A nanobody on the toxin-binding domain of a Roseobacteraceae antitoxin: substitutions across the interface

The target is an antitoxin Xre/MbcA/ParS-like toxin-binding domain-containing protein from Roseobacteraceae. The binder is a nanobody, a single antibody domain that meets its target mainly through three loops, CDR1 to CDR3. Both chains are numbered sequentially from their first residue.

Target sequence: MTEAGDVYPLPTDIATRLSELGMTGAAHTESVKFVYSLRKWTGDTDAAFEWFSELPLPSFGGRTAADLVREGRVDAVKGYIERVATGGFA

Starting nanobody: QVQLVESGGGLVQPGGRLRLSCAASGFTSPPLAMQWYRQSPGTERELVAAIYGKKDLTDYGDSVKGRFTISRDNAKTTVYLEMNSLKPEDTATYYCSALHRSRTYWGRGTQVTVSS

Structure prediction before any mutation:
Amino acid sequence: MTEAGDVYPLPTDIATRLSELGMTGAAHTESVKFVYSLRKWTGDTDAAFEWFSELPLPSFGGRTAADLVREGRVDAVKGYIERVATGGFA
Amino acid sequence: QVQLVESGGGLVQPGGRLRLSCAASGFTSPPLAMQWYRQSPGTERELVAAIYGKKDLTDYGDSVKGRFTISRDNAKTTVYLEMNSLKPEDTATYYCSALHRSRTYWGRGTQVTVSS
């Protein structure tokens, strides 16, 4: 029997793309959450994925958020997003 | 087709200030992010500042934090780097870059020289 009947259509697409990047296990689970939450900042799924997987981060010497998650630094990514969002003035 | 053109570089005394500009053209939609890099001869290129997202979120490398400010005009086609409290160590060619649809674009750079 599969999981509960609720299906979240957006996470499935994100999850597949992250698997294609080689994300597995906990890194995959956390990365899905990050990309999903980034959509409201970037405007669409492709941009959120691009930010997460391709944008070098000055605070981390040019590593991407995906690099940090692969290294097990999920809390660093969470802190970064919160800090930048707080500093980015609405 | 896509162009990034930096300007505003020059010679300045230590403790001085400069404002760099990077004019972007040829993009069909705003880039996801725009960044400033710098490089001196014999060194690796250093990422110094980034601005991204609809809310112009900013981030800085440790070597410039507190002294440099990145900003972007309302149309998001011109990015600025305001550099204050300049030091001889800030002497470099400064390059603008843009990330758009999984491609990174580069300008030709502008020279900043802080005389000792």

The structures and the outcomes described here are all computed: every effect on binding comes from a prediction model, and none has been measured in a laboratory.

In the starting design, the nanobody sits over a surface built from target helices and the loop that joins two of them. CDR1 places L32 on target E50 and W51 and A33 on L55, while the side chain of Q35 hydrogen-bonds to the backbone of P56. Framework residue L47 and CDR2 residue A50 cover the proline-rich loop around P58. Further along CDR2, Y52, L57 and D59 reach target W41, Y80 and V84, and D59 also hydrogen-bonds to S59 and Y80. CDR3 brings L99, R101 and S102 to the acidic pair E50 and E54. The target thus offers greasy and aromatic patches, a proline loop and a negatively charged edge.

The first design combines L32->K in CDR1 with L99->M in CDR3. L32 rests on target E50 and W51, and L99 on E50, E54 and L55. The pair is far inferior by the score to the starting design, which stays the best so far. K32 forms a salt bridge with E50, but M99 keeps only E54, the nanobody shifts, and the contacts of A33 and Q35 are lost. The new charge pairing probably does not repay the lost hydrophobic packing, though the two substitutions cannot be separated.

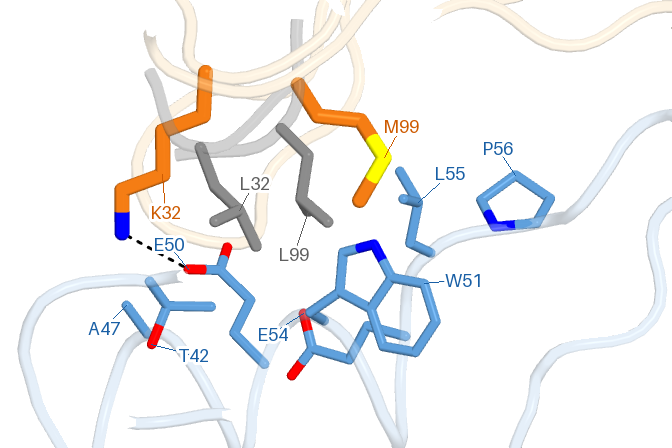
L32->K and L99->M near target E50, W51, E54 and L55, with the old side chains in gray, the new in orange and the target in blue. The close-ups each come from a single predicted structure, whose polar contacts are dashed; the text goes by what most predictions agree on, which may be fewer bonds.

The next design is Y52->M, in CDR2. Y52 packs on target L55, Y80 and V84 and hydrogen-bonds to Y80. The substitution is superior by the score and is carried forward. M52 now lies against W51 and L55, and the hydrogen bond is gone. A flexible, greasy side chain suits these two hydrophobic neighbors, but the contact list alone does not explain the gain.

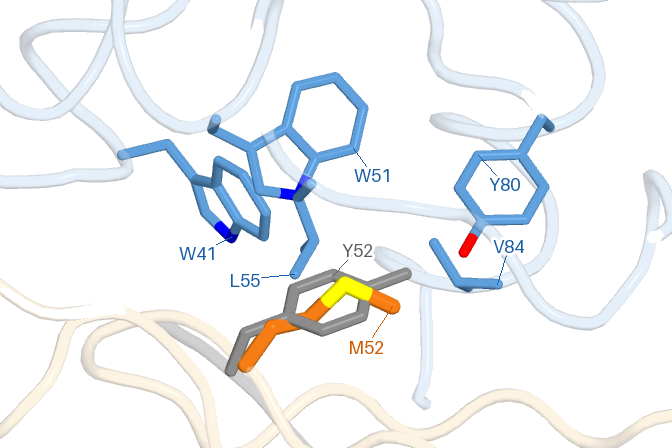
Y52->M beside target W41, W51, L55, Y80 and V84.

A50->D in CDR2 is then joined to L99->I in CDR3. A50 packs on target P58, and L99 on E50, E54 and L55. Together they are inferior by the score, so the best design so far is unchanged. D50 still meets P58, whereas I99 only grazes E50, L55 and P56, and D59 no longer packs on S59. The weaker packing at position 99 is a plausible cause, but the charge introduced at position 50 may contribute.

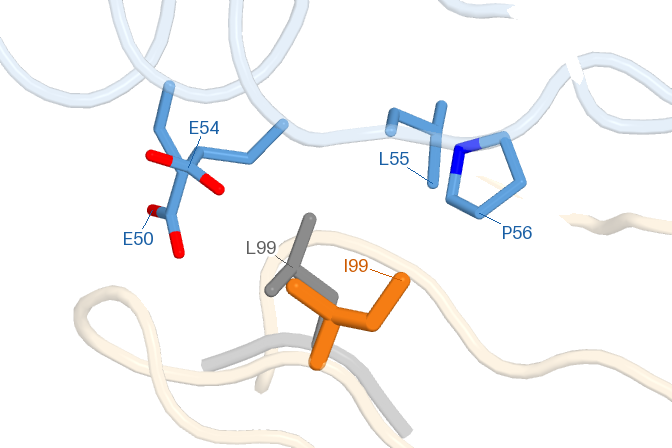
L99->I near target E50, E54, L55 and P56.

D59->F changes a CDR2 residue that packs on target P58, S59 and Y80 and hydrogen-bonds to S59, through both its backbone and its side chain, and to Y80. The design is far inferior by the score and is set aside. The model gives no placement for F59 that can be trusted, so its contacts cannot be read. Phenylalanine has no polar group with which to replace the hydrogen bonds of the aspartate, which probably matters.

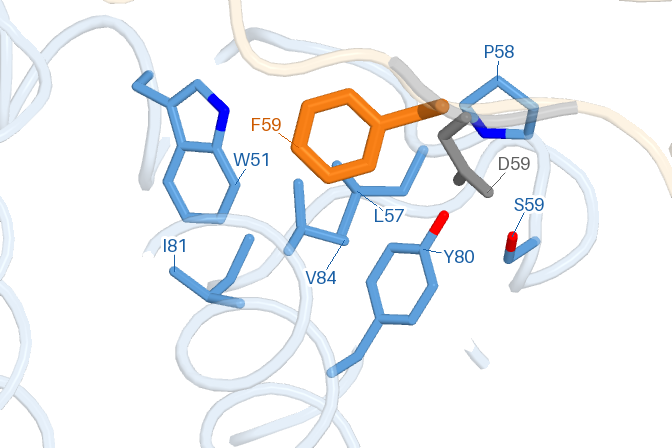
D59->F near target P58, S59, Y80 and V84.

A50->S is tried alone, where A50 packs on target P58. It is on a par by the score with the best design so far, which is kept. S50 still packs on P58, and D59 gains a salt bridge with target R83. Serine is nearly as small as alanine, which likely explains why the fit survives; the added salt bridge brings no visible benefit.

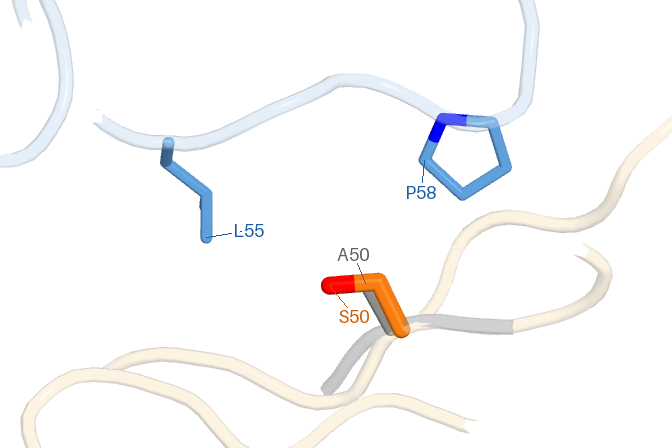
A50->S against target L55 and P58.

K54->Q and D59->L come together in CDR2. K54 has no steady contact with the target, while D59 holds P58, S59 and Y80 by packing and hydrogen bonds. The design is far inferior by the score and is not carried forward. Neither new residue is placed reliably. Leucine, being nonpolar, cannot restore the hydrogen bonds of D59, a likely reason, although K54->Q is not isolated.

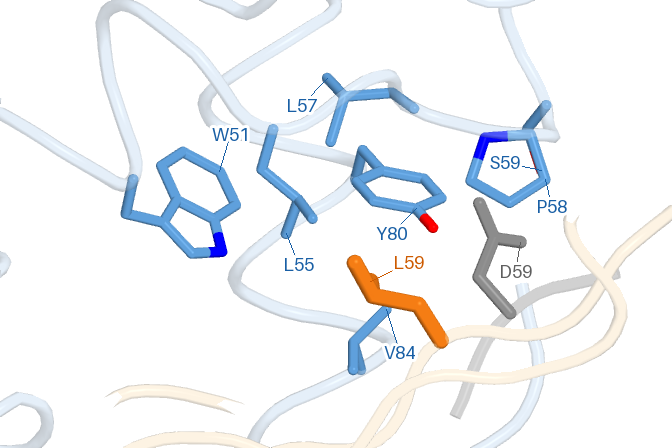
D59->L near target L57, P58, S59, Y80 and V84.

Three substitutions follow: D59->E in CDR2, with L99->Y and S102->G in CDR3. D59 makes the contacts already described, L99 packs on target E50, E54 and L55, and S102 hydrogen-bonds to E50 through its backbone and to E54. The design is far inferior by the score, and the best so far stands. No dependable placement emerges for any of the three. Glutamate keeps the charge but is longer than aspartate, so size may count at position 59; the blame cannot be divided.

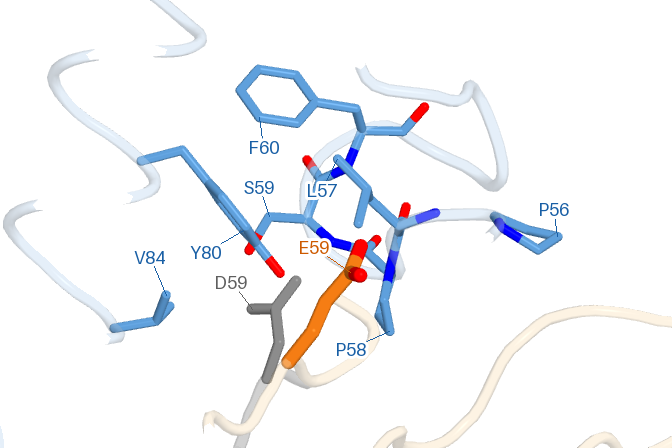
D59->E, laid onto the earlier design's pose, near target P58, S59, Y80 and V84.

K55->D and L57->Y both alter CDR2. K55 only brushes target A90, and L57 packs on W41 and V84. The pair is superior by the score and becomes the best design so far. The side chain of D55 hydrogen-bonds to W41 and to the backbone of G88, Y57 packs on W41, Y80 and V84, and the backbones of K54 and W41 are now hydrogen-bonded. A short acid that can hydrogen-bond and a broad aromatic ring both seem to suit this helical surface, though their shares are unknown.

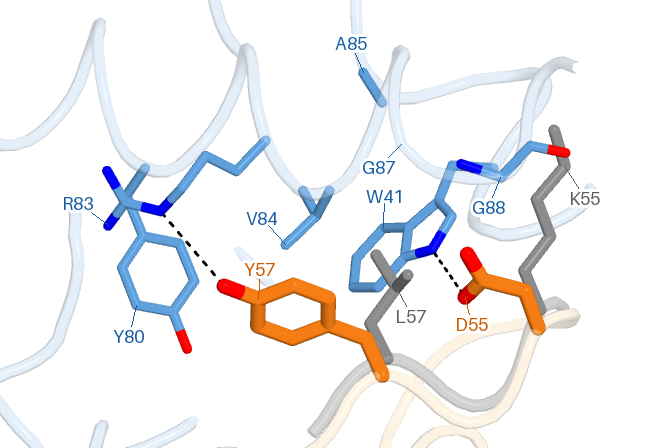
L57->Y and K55->D near target W41, Y80, V84 and G88.

Q35->Y in CDR1 is paired with R101->K in CDR3. Q35 packs on target L55 and hydrogen-bonds to the backbone of P56; R101 lies only at the margin of E50. The design is far inferior by the score and is dropped. Y35 keeps L55 but loses the bond to P56, and K101 is as marginal as R101. The bulk of tyrosine and the lost hydrogen bond are the likelier causes, since position 101 hardly changes.

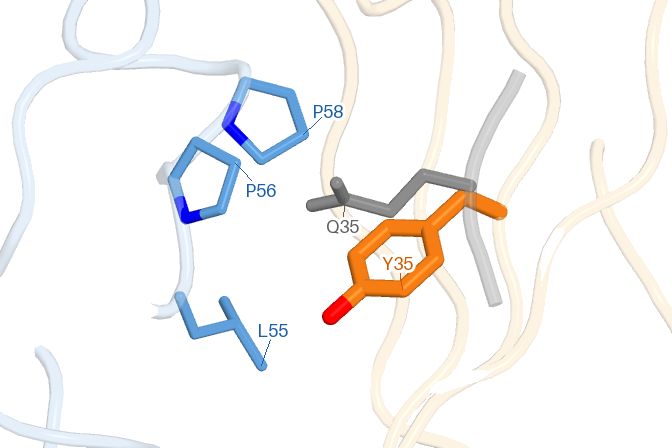
Q35->Y near target L55, P56 and P58.

L99->E, in CDR3, replaces a leucine that packs on target E54 and L55. By the score it is level with the best design so far, which remains in place. E99 still packs on L55 but brings a negative charge close to E50, and Q35 loses its contacts with L55 and P56. Like charges should repel, so the contacts do not explain why the design holds level.

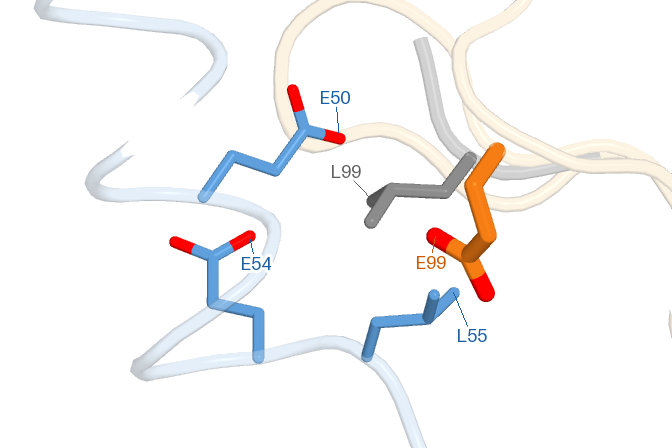
L99->E near target E50, E54 and L55.

A33->F in CDR1, A50->F in CDR2 and L99->S in CDR3 are made together. A33 packs on target L55, A50 on P58, and L99 on E54 and L55. The result is far inferior by the score and is not kept. None of the three new side chains is positioned with confidence. Two large rings in place of two small alanines probably crowd the interface, but the loss of L99 may also contribute.

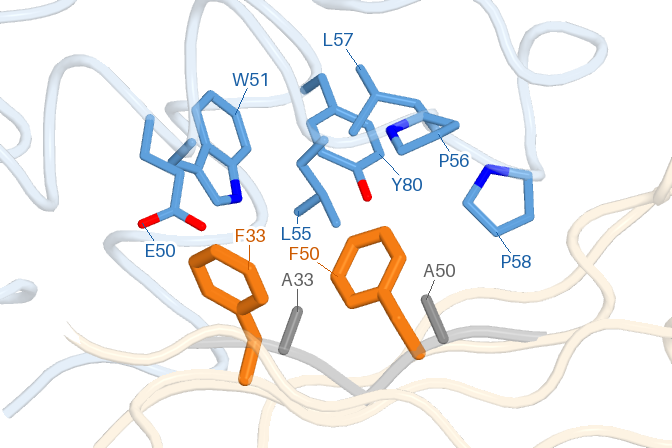
A50->F and A33->F near target W51, L55, P56 and P58.

G53->V and D59->Q are neighbors in CDR2. G53 comes only marginally near target W41, and D59 packs on P58, S59 and Y80 with hydrogen bonds to S59 and Y80. The design is far inferior by the score, leaving the best so far in place. V53 has no lasting contact, while Q59 keeps P58 and Y80 but loses S59 entirely. Glutamine is longer than aspartate and uncharged, either of which may hurt, and G53->V clouds the reading.

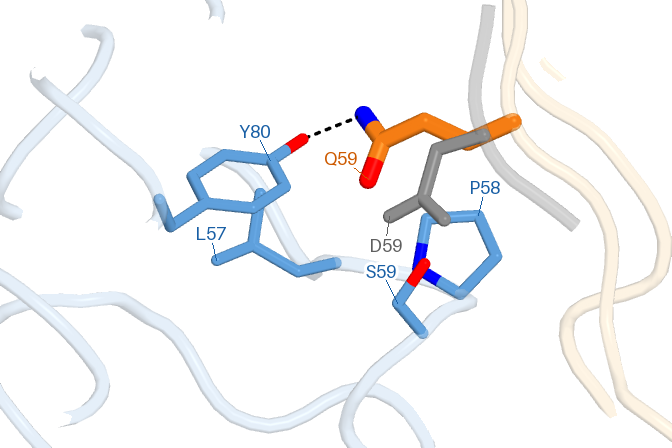
D59->Q near target L57, P58, S59 and Y80.

Y57->T and D59->N also share CDR2. Y57 packs on target W41, Y80 and V84, and D59 makes its usual contacts with P58, S59 and Y80. The pair is far inferior by the score and is rejected. T57 reaches only V84, and N59 keeps most contacts but not the hydrogen bond to Y80. The loss of an aromatic ring at 57 and of a negative charge at 59 are both credible causes.

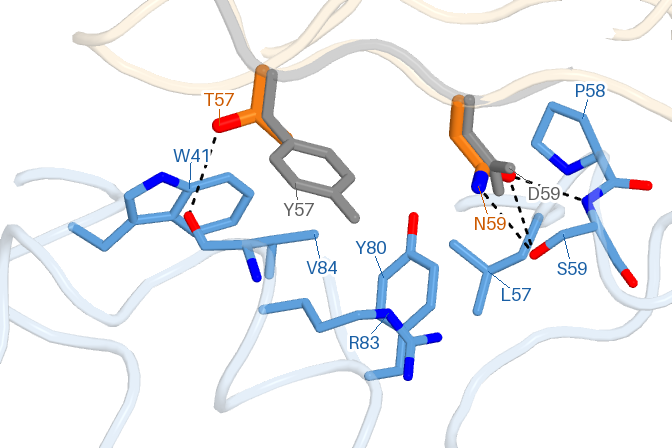
D59->N and Y57->T near target W41, S59, Y80 and V84.

S29->F in CDR1, T58->Q in CDR2 and L99->F in CDR3 form the next design. S29 and T58 have no steady contact with the target, and L99 packs on E54 and L55. The design is superior by the score and is carried forward. F99 packs on E50, E54 and L55, while F29 and Q58 still touch nothing steadily. The larger hydrophobic surface of F99 may help, but the credit cannot be assigned to it alone.

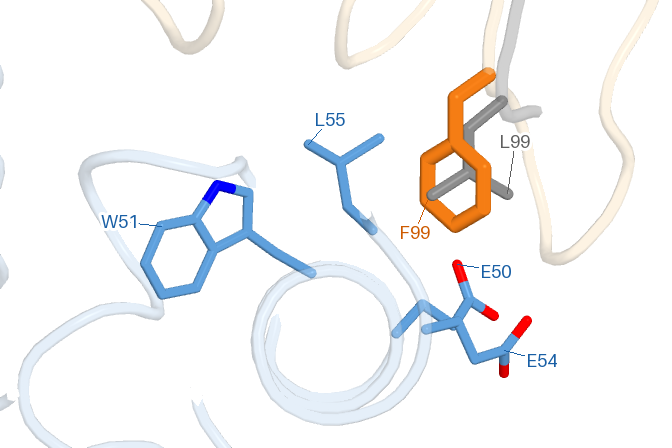
L99->F near target E50, W51, E54 and L55.

L32->Y is a single substitution in CDR1, where L32 packs on target T42 and W51. It is inferior by the score, so the leucine stays. Y32 turns to W41 and A47 instead, and the hydrogen bonds of K54 and D55 to W41 disappear. The larger, more polar tyrosine probably does not fit where leucine sits.

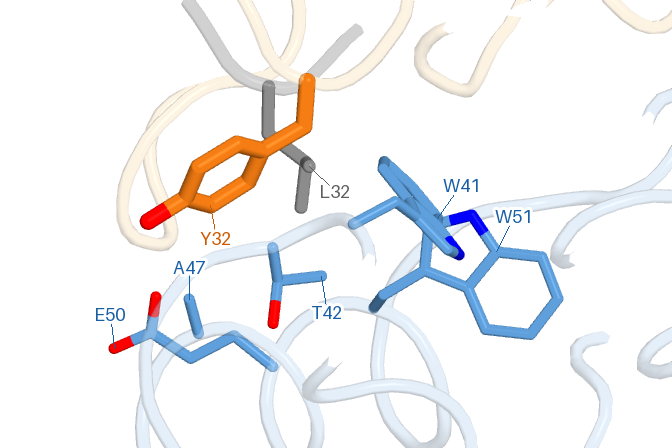
L32->Y near target W41, T42, A47 and W51.

A50->W, alone in CDR2, replaces the small residue on target P58. It is far inferior by the score and is discarded. W50 packs on L55, L57 and P58 and hydrogen-bonds to the backbone of P56, yet Q35 loses its own bond there and M52 loses L57 and Y80. The large ring likely gains contacts at its neighbors' expense.

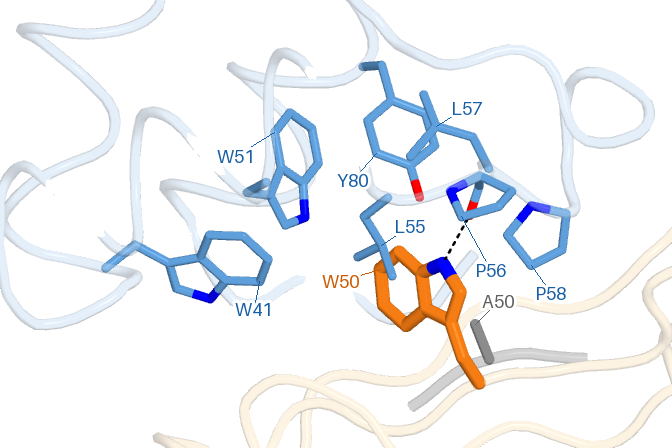
A50->W near target L55, P56, L57 and P58.

F99->L, R101->T and S102->N all fall in CDR3. F99 packs on target E50, E54 and L55, R101 is marginal to E50, and S102 hydrogen-bonds to E54. The design is inferior by the score and is not adopted. L99 no longer packs on E54, T101 remains marginal, and N102 bonds to E50 through its backbone rather than to E54. The smaller side chain at 99 may weaken the packing, but the three changes cannot be separated.

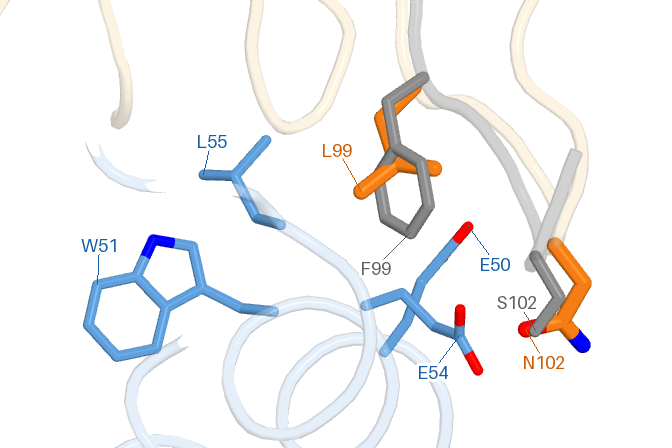
F99->L and S102->N near target E50, W51, E54 and L55.

The best design overall therefore carries Y52->M, K55->D, L57->Y, S29->F, T58->Q and L99->F, and is far superior by the score to the starting nanobody.

Final nanobody: QVQLVESGGGLVQPGGRLRLSCAASGFTFPPLAMQWYRQSPGTERELVAAIMGKDDYQDYGDSVKGRFTISRDNAKTTVYLEMNSLKPEDTATYYCSAFHRSRTYWGRGTQVTVSS

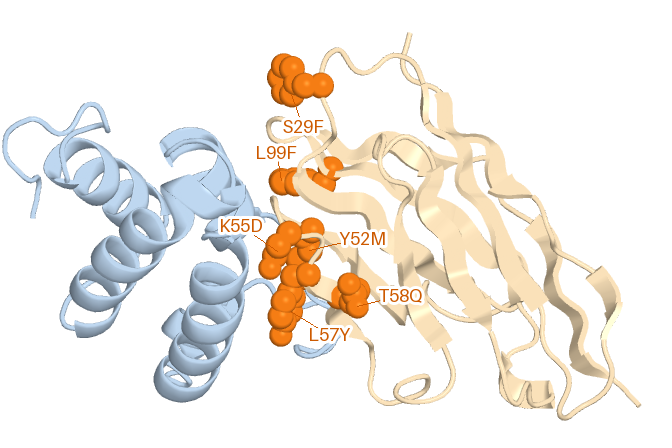
The whole final complex, with the target in pale blue, the binder in pale orange and the side chains that differ from the start as orange spheres.

Taken together, the predictions favor a binder that keeps aspartate at position 59, against target P58, S59 and Y80: every replacement tried there is far inferior, though only phenylalanine was tested alone. Position 50, on P58, wants a small residue; serine is tolerated and tryptophan is not. Position 52 favors methionine over tyrosine among target W51, L55 and their neighbors. Position 32 favors leucine, since tyrosine is inferior alone and lysine fails in company. Aspartate at 55 and tyrosine at 57 are favored as a pair near W41, V84 and G88. At position 99, phenylalanine beside E50, E54 and L55 belongs to the best design, but its own share is unproven, and glutamate matches leucine there. Glutamine at 35 is best retained, with the caution that its replacement was tested only alongside another change. What the predictions warn against most clearly is bulk at position 50 and the loss of the short acid at 59.